Nanobody design against a Verrucomicrobiota glutaredoxin domain

A binder at this site on a glutaredoxin domain-containing protein from Verrucomicrobiota faces mixed chemistry. Acidic and hydrophobic side chains lie close together, beside a strand and polar loops, and any polar group that is buried gives up its hydrogen bonds to water. All structures and effects on binding here are computed estimates, untested by experiment.

Target sequence: MRLVSMTPILYVKMGCPYCKAATDYLDERGIGYEKVDVRGSDSGMKKLQDLSGQTKTPTMDWNGEVLADFGTDELEEFLKDKVAA

Starting nanobody: QVQLVESGGSLVQPGGSLRLSCAASGRTSSINAMGWFRQAPGKEREFVAAIQSILDTTNYADSAKGRFTLSRDNTKNTVYLQMNSLKPDDTAVYYCAALHVYTRNVRDVPYDYWGQGTQVTVSS

Modelled complex:
Amino acid sequence: MRLVSMTPILYVKMGCPYCKAATDYLDERGIGYEKVDVRGSDSGMKKLQDLSGQTKTPTMDWNGEVLADFGTDELEEFLKDKVAA
Amino acid sequence: QVQLVESGGSLVQPGGSLRLSCAASGRTSSINAMGWFRQAPGKEREFVAAIQSILDTTNYADSAKGRFTLSRDNTKNTVYLQMNSLKPDDTAVYYCAALHVYTRNVRDVPYDYWGQGTQVTVSS
């Protein structure tokens, strides 16, 4: 049984401008997430590859729905039906 | 589980046009990109074009840009590849493919679902 209330996971590479844009977007809107820096974690990199078929960041795992290699305009549209408030 | 069925492949003269269709069925709500690859005899499969679901962004291989147009029927899970100004080098089996992950990187990731292909032959 899938738990729909799990905290979303954002995979990042520290210093990545698109990753900073994603975290700024989420932080400014009070959207909670767990951040995983894949350059500092072999298991994080493997999970990123398993989820997305690639190593590009930012990548978000939103309760099993995966948004990979995205900008903030894709993020905004992705989140429209996922964030109630 | 998604099934992809291609149609529209045919024999055509150089300079001619064809329209390929790919219909998706099954659990299609999980599809975040659909597109086309092709494989000529003795060559590796290559990317042709794909459309991503979130912003309807299209991506084309250099060999297709300006000649091929990818579109999607929003009331059906169907994509179309309009191919104009066809050349003998375009001869190949064209495969529809679908990806459950959204990504801007639609060219270099493994796709999850594949059709059986439709033959396009451009004969002088």
């Amino acid at each position: 049984m899938r738990l729909v209330s799990m905290t979303p996971i954002l995979y990042v590479k520290m210093g990545c401008p698109y990753c900073k844009a994603a975290t700024d977007y989420l932080d400014e809107r009070g959207i909670g997430y767990e951040k995983v820096d894949v350059r500092g974690s072999d298991s994080g990199m493997k999970k990123l590859q398993d989820l997305s078929g690639q190593t590009k960041t930012p990548t978000m795992d939103w309760n099993g729905e995966v948004l990979a290699d995205f900008g903030t305009d894709e993020l905004e549209e992705f989140l429209k039906d996922k964030v109630a408030a | 589980q998604v099934q992809l069925v291609e149609s529209g492949g045919s024999l055509v003269q150089p300079g001619g046009s064809l329209r390929l269709s790919c219909a998706a069925s099954g659990r299609t709500s999980s599809i975040n990109a659909m597109g086309w690859f092709r494989q000529a005899p003795g060559k590796e499969r290559e990317f042709v074009a794909a459309i991503q679901s979130i912003l309807d962004t299209t991506n084309y291989a250099d060999s297709a840009k300006g000649r091929f147009t990818l579109s999607r029927d929003n009331t059906k899970n169907t994509v179309y590849l309009q191919m104009n100004s066809l050349k003998p080098d375009d001869t190949a089996v064209y495969y529809c493919a679908a990806l459950h992950v959204y990504t801007r990187n639609v060219r270099d990731v493994p796709y999850d679902y594949w059709g059986q292909g439709t033959q396009v032959t451009v004969s002088s």

Numbering runs sequentially along each chain, without an antibody scheme. The nanobody's CDR2 meets the target's helix around Glu77, while CDR3 follows the strand from Val66 to Ala68 and reaches neighboring loops. Each step edits the incumbent, the best nanobody so far, and is compared with it.

The first step changes isoleucine 54 to valine, leucine 55 to glycine and threonine 103 to isoleucine. The predicted effect on binding is strongly detrimental. No reliable pose emerges, but the edits trim both CDR2 side chains lying against the target's helix and remove the hydroxyl that bonds to its Gln54.

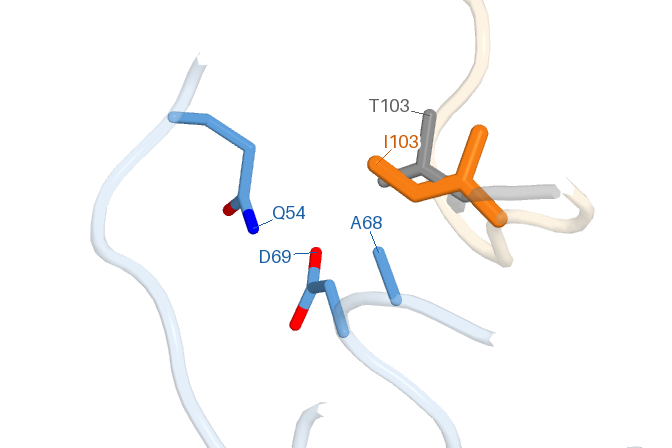
Threonine 103 to isoleucine near target Gln54, Ala68 and Asp69, with the old side chain gray, the new one orange and target residues blue. Each close-up shows one of several predicted models, with close polar atoms joined by dashes; the discussion ignores those that don't recur across predictions.

With asparagine 105 changed to alanine and valine 109 to tyrosine, the nanobody is expected to bind much worse. Both CDR3 residues originally touch the target's Gln54. Alanine cannot reproduce the amide's hydrogen bond and tyrosine may be too bulky, although the complex is too uncertain to confirm either idea.

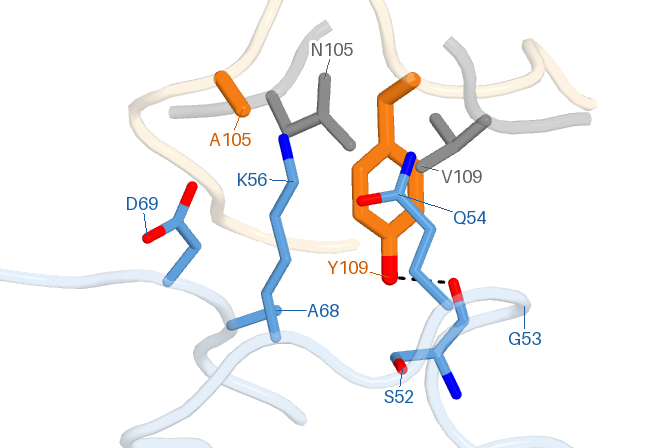
Asparagine 105 to alanine and valine 109 to tyrosine near target Gly53, Gln54 and Lys56.

Installing isoleucine 54 to leucine and leucine 55 to glycine gives a far inferior binder in prediction. The model cannot settle on a placement. Glycine has nothing to replace leucine's contact with the target's Asp73, Glu74 and Glu77, and may also loosen CDR2.

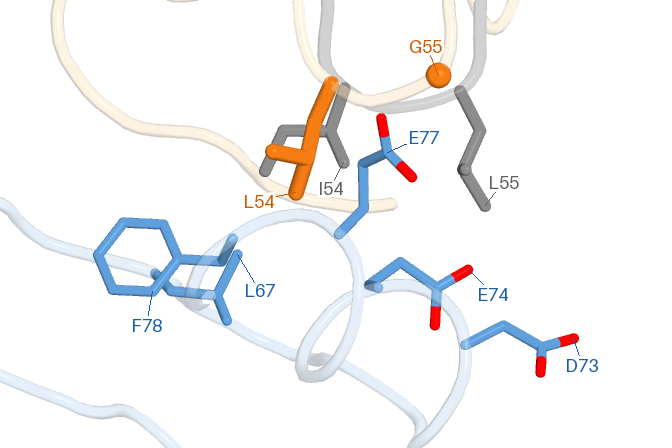
Isoleucine 54 to leucine and leucine 55 to glycine near target Asp73, Glu74, Glu77 and Phe78.

Once isoleucine 54 becomes valine, threonine 103 serine and asparagine 105 glutamine, predicted affinity is much lower. These conservative edits leave no dependable pose. Side-chain length and shape may matter against the target's Phe78, Ala68 and Gln54, even when the chemical class is preserved.

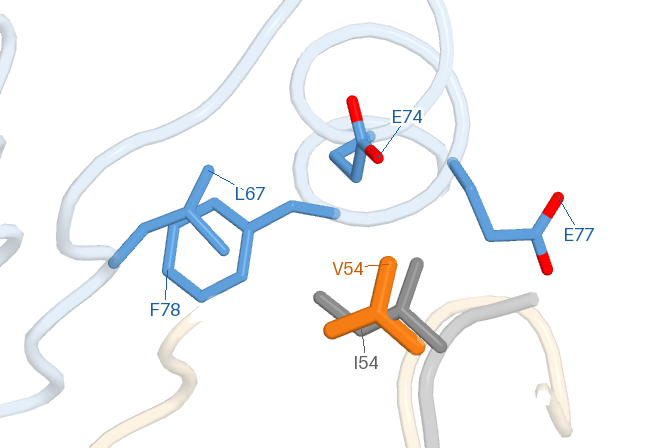
Isoleucine 54 to valine near target Leu67, Glu77 and Phe78.

The combined effect of isoleucine 54 to leucine, threonine 103 to serine and proline 110 to alanine is predicted to be detrimental. Leucine trades the target's Phe78 for Glu74, giving up a hydrophobic partner. Serine still bonds to the target's Gln54 but, lacking threonine's methyl, leaves Ala68. Alanine loses proline's contact with target Gly53, and the nanobody's Asn105 also disengages.

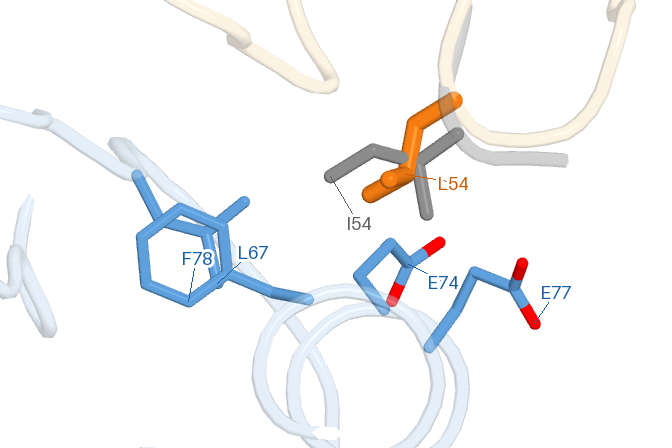
Isoleucine 54 to leucine near target Glu74, Glu77 and Phe78.

With isoleucine 54 changed to arginine, threonine 103 to valine and arginine 104 to histidine, computed binding is far worse. No pose is trustworthy. The edits put a charge beside the target's Phe78, remove the hydroxyl serving its Gln54, and replace the salt-bridge partner of its Glu74 with a shorter, mostly neutral ring.

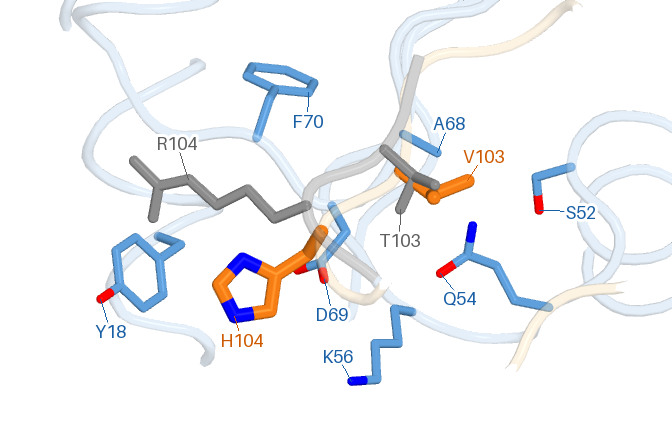
Threonine 103 to valine and arginine 104 to histidine, laid onto the incumbent's pose, near target Gln54, Ala68 and Asp69.

Installing valine 101 to methionine and tyrosine 102 to tryptophan yields a superior predicted binder. Methionine keeps valine's contacts with the target's Ser52 and Val66. Tryptophan preserves the backbone hydrogen bonds to target Val66 and Ala68, gives up tyrosine's hydrogen bond to Glu74, and adds contact with Phe70 alongside Leu67. Broader hydrophobic coverage may outweigh the lost bond, though neither edit is tested alone. Both carry forward into the new incumbent.

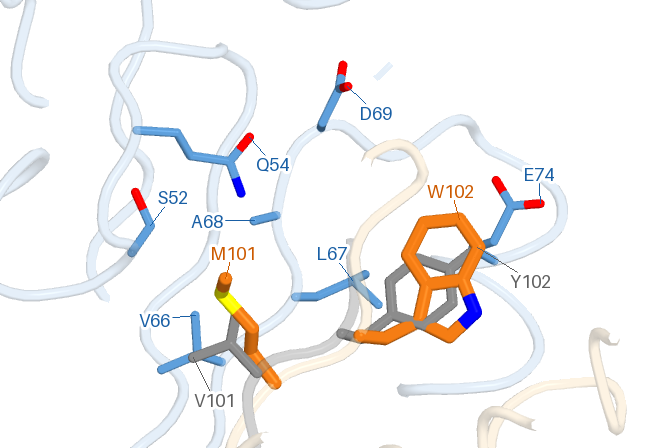
Valine 101 to methionine and tyrosine 102 to tryptophan near target Ser52, Val66, Leu67 and Glu74.

Once arginine 104 becomes lysine and valine 109 threonine, affinity is expected to be lower. Lysine keeps the positive charge but loses the salt bridge to the target's Glu74 and the hydrogen bond to its Asp69 backbone. New bonds, from lysine's backbone to target Ala68 and from threonine to Gln54, apparently do not compensate. Arginine's longer reach and broad guanidinium group may suit this spot.

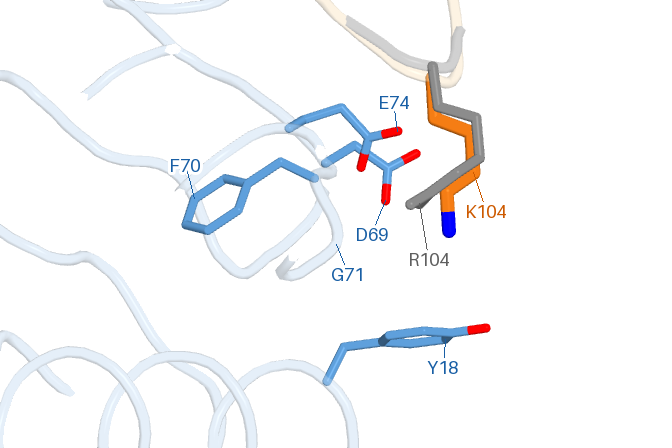
Arginine 104 to lysine near target Asp69, Phe70 and Glu74.

For leucine 55 to isoleucine, tryptophan 102 to histidine and asparagine 105 to threonine, the modeled effect is highly unfavorable. The nanobody's position is unresolved. Asn105 only grazes the target in this incumbent, so likelier causes are the smaller, more polar ring against target Leu67 and Phe70, or the altered branching in CDR2.

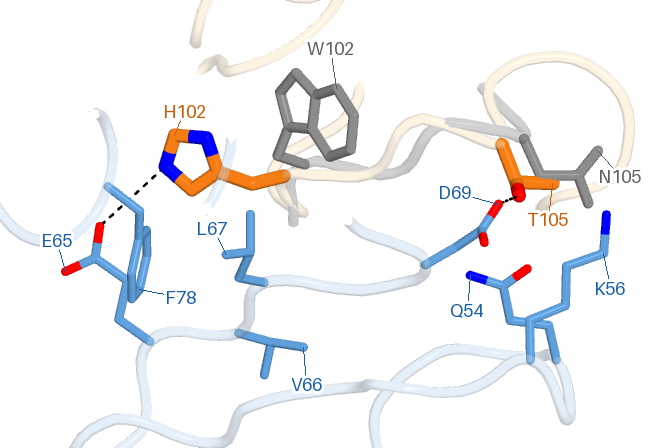
Tryptophan 102 to histidine and asparagine 105 to threonine near target Gln54, Val66 and Leu67.

With threonine 103 changed to alanine, arginine 104 to lysine and asparagine 105 to arginine, the nanobody is predicted to bind much worse. No credible complex forms in the model. Alanine cannot offer a side-chain bond to the target's Gln54, lysine has already failed to keep the salt bridge, and the new arginine may be repelled by target Lys56.

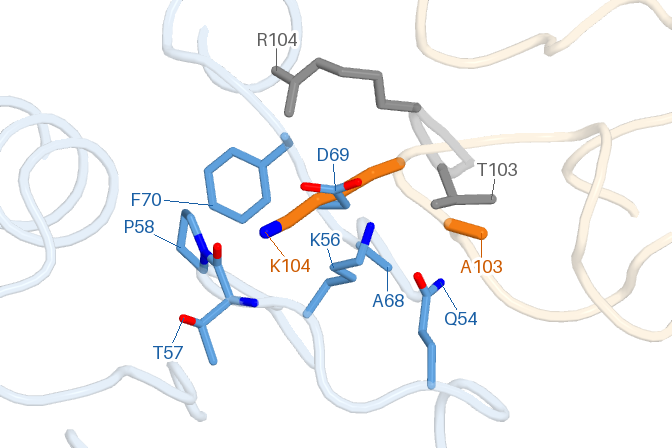
Threonine 103 to alanine and arginine 104 to lysine, laid onto the incumbent's pose, near target Gln54, Lys56 and Asp69.

Installing tryptophan 102 to glycine and threonine 103 to glycine makes a far inferior binder by computation. The backbone at 102 still bonds to the target's Val66 and Ala68, but the ring's contacts with Leu67, Phe70 and Glu74 vanish, as does threonine's bond to Gln54. Backbone pairing alone seems insufficient, and adjacent glycines probably make CDR3 floppier.

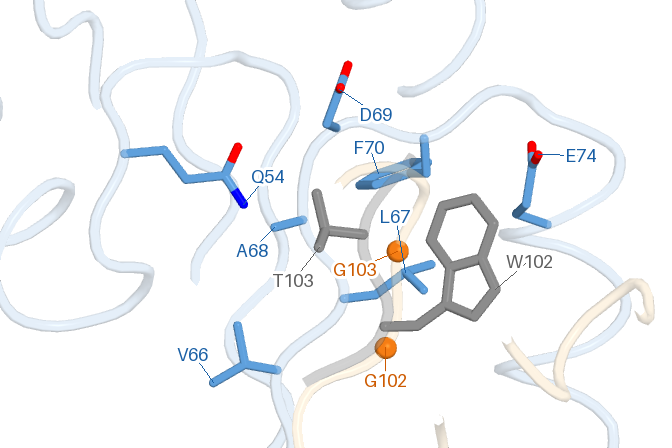
Tryptophan 102 and threonine 103 to glycine near target Gln54, Leu67, Ala68 and Phe70.

Once leucine 55 becomes phenylalanine, asparagine 105 leucine and proline 110 serine, modeled affinity is much lower. Phenylalanine rests against the target's Asp73 and Glu77 but misses Glu74. The new leucine touches target Lys56, while serine makes no lasting contact. These modest shifts do not explain so large a drop.

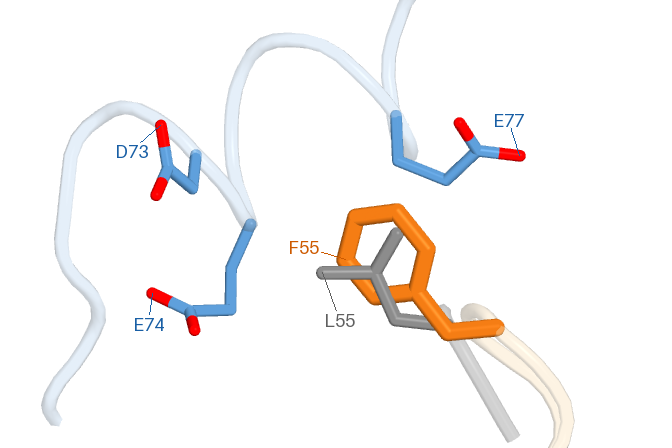
Leucine 55 to phenylalanine near target Asp73, Glu74 and Glu77.

The predicted effect of leucine 55 to glycine, methionine 101 to valine and tryptophan 102 to proline is severely detrimental. There is no reliable pose to inspect. Proline lacks the amide hydrogen that strand pairing uses, so it probably disrupts the bonds to the target's Val66 and Ala68, while glycine again strips CDR2 of a contact.

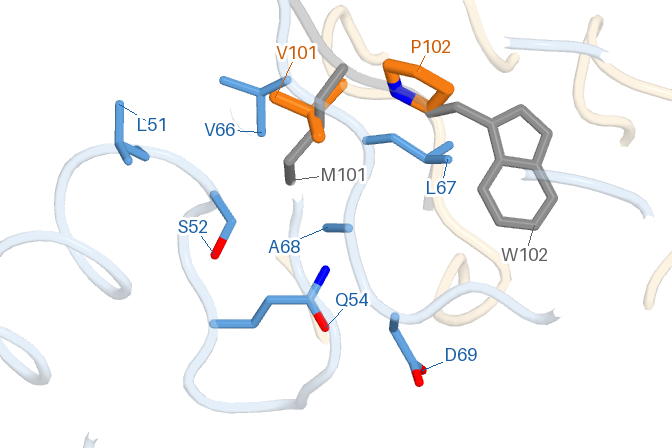
Methionine 101 to valine and tryptophan 102 to proline near target Ser52, Val66 and Ala68.

With tryptophan 102 changed to arginine and proline 110 to tyrosine, the nanobody is expected to bind worse. Arginine reaches the target's Phe78 but abandons Leu67, Phe70 and the backbone bond to Val66. It also sits near target Lys82, so a positive charge may be unwelcome here despite the site's acidity. Tyrosine finds no stable partner.

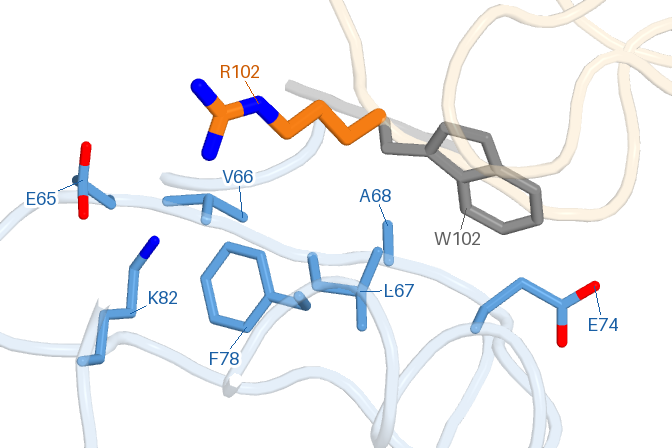
Tryptophan 102 to arginine near target Val66, Leu67, Phe78 and Lys82.

Installing leucine 55 to phenylalanine, threonine 58 to isoleucine and valine 106 to threonine gives a superior binder in the model. Phenylalanine now spans the target's Asp73, Glu74 and Glu77, as leucine does, and the nanobody's Pro110 settles against target Gly53. The other edited residues make no sustained target contact. The contacts do not account for the gain, and phenylalanine's earlier showing suggests that context matters. All three edits join the incumbent.

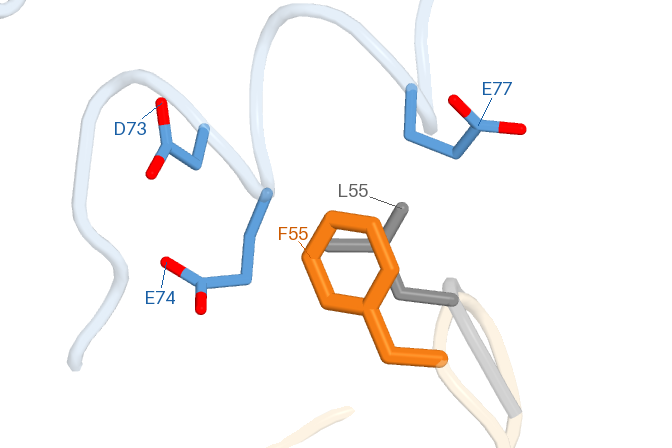
Leucine 55 to phenylalanine beside target Asp73, Glu74 and Glu77.

Once phenylalanine 55 returns to leucine, methionine 101 to valine and tryptophan 102 to tyrosine, predicted affinity is far lower. Leucine keeps the same helix partners, but valine loses the target's Ser52, and tyrosine touches Phe78 in place of Phe70 and Glu74. The larger residues appear valuable as a group, since the edits at 58 and 106 cannot sustain the design without them.

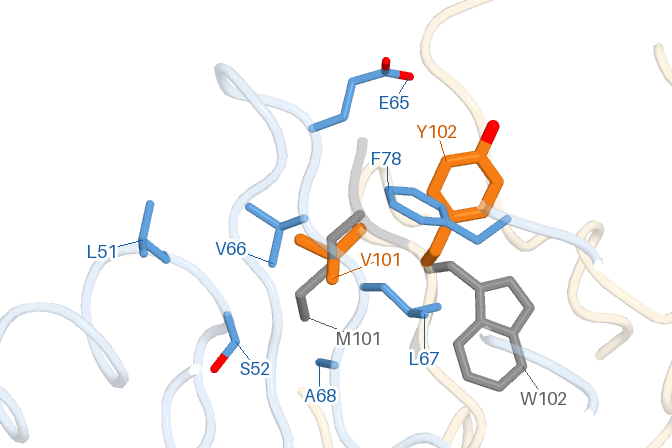
Methionine 101 to valine and tryptophan 102 to tyrosine near target Ser52, Val66, Leu67 and Phe78.

The computed effect of alanine 33 to valine in CDR1 and glutamine 52 to threonine in CDR2 is favorable. Neither position holds a contact with the target before or after. Yet the nanobody's Met101 gains contact with target Ala68, its Arg104 forms a backbone bond to that same residue, and its Asn105 bonds to target Gln54. The edits may help indirectly by positioning CDR3, and both are kept.

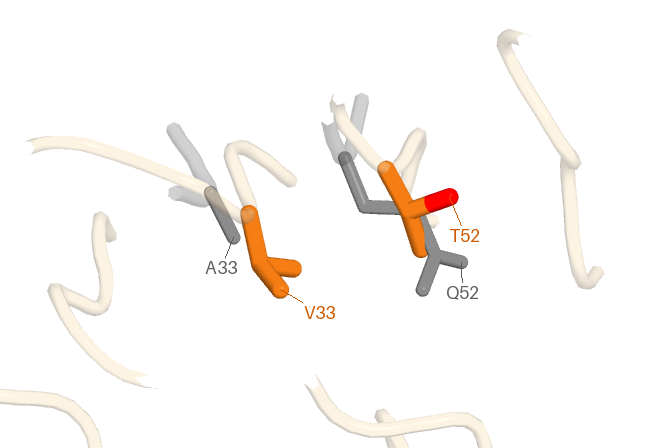
Alanine 33 to valine and glutamine 52 to threonine, with no target residue close enough to be drawn.

With phenylalanine 55 changed to leucine, threonine 103 to isoleucine and valine 109 to threonine, predicted binding is much worse. Leucine misses the target's Glu74. Isoleucine touches target Gln54 and Ala68 but cannot hydrogen-bond through its side chain, and both Thr109 and Asn105 of the nanobody let go of Gln54. The network around that glutamine seems to unravel.

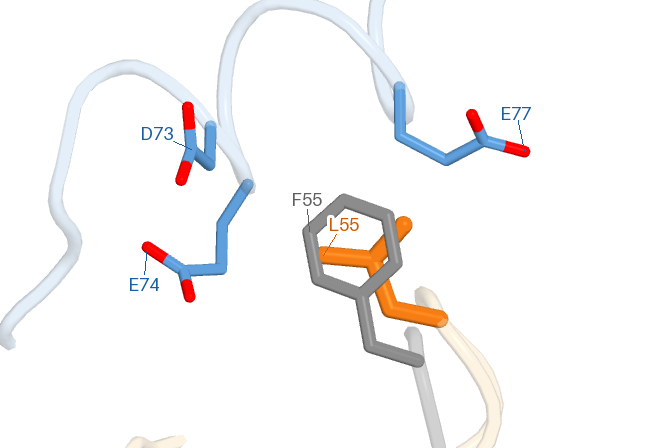
Phenylalanine 55 to leucine near target Asp73, Glu74 and Glu77.

Installing tryptophan 102 to valine, arginine 104 to tyrosine and asparagine 105 to aspartate is predicted to give a far inferior binder. The pose is undetermined. The edits remove the large ring and the salt bridge, and bring a negative charge toward the target's Asp69, any of which could contribute.

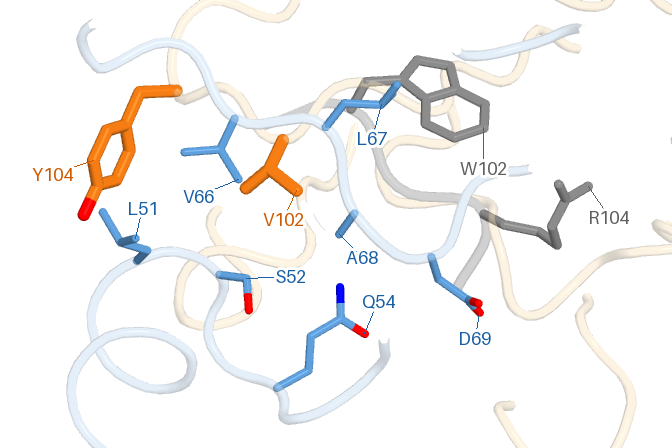
Tryptophan 102 to valine and arginine 104 to tyrosine near target Val66, Leu67, Ala68 and Asp69.

The best design overall is the incumbent carrying Val33, Thr52, Phe55, Ile58, Met101, Trp102 and Thr106. It is predicted to bind far better than the starting nanobody, with a confidently modeled interface.

Final nanobody: QVQLVESGGSLVQPGGSLRLSCAASGRTSSINVMGWFRQAPGKEREFVAAITSIFDTINYADSAKGRFTLSRDNTKNTVYLQMNSLKPDDTAVYYCAALHMWTRNTRDVPYDYWGQGTQVTVSS

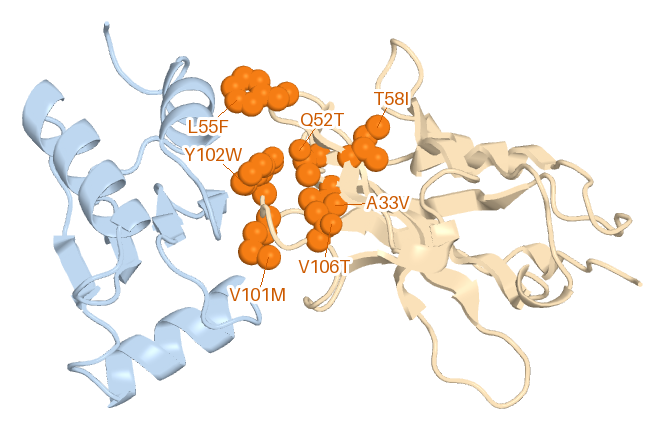
The final complex, with the target pale blue, the nanobody pale orange and side chains that differ from the start as orange spheres.

The predictions favor a CDR3 that pairs with the backbone of the target's Val66 and Ala68 and surrounds that pairing with fitted side chains. On the nanobody, this means flexible, hydrophobic methionine at 101 and a large aromatic at 102, where tryptophan covers target Leu67 and Phe70. Threonine at 103 offers a hydroxyl to target Gln54 and a methyl for packing by Ala68, while arginine at 104 reaches target Glu74. The nanobody's Asn105, Val109 and Pro110 hold the loop around target Gln54. In CDR2, isoleucine at 54 and phenylalanine at 55 provide hydrophobic bulk against the helix, and residues off the interface may help support the loops.

The models disfavor designs with glycine at 55, small residues, proline or positive charge at 102, or replacements for Ile54, Thr103 and Arg104, even conservative ones. Because every step combines edits, these preferences describe combinations more securely than single residues.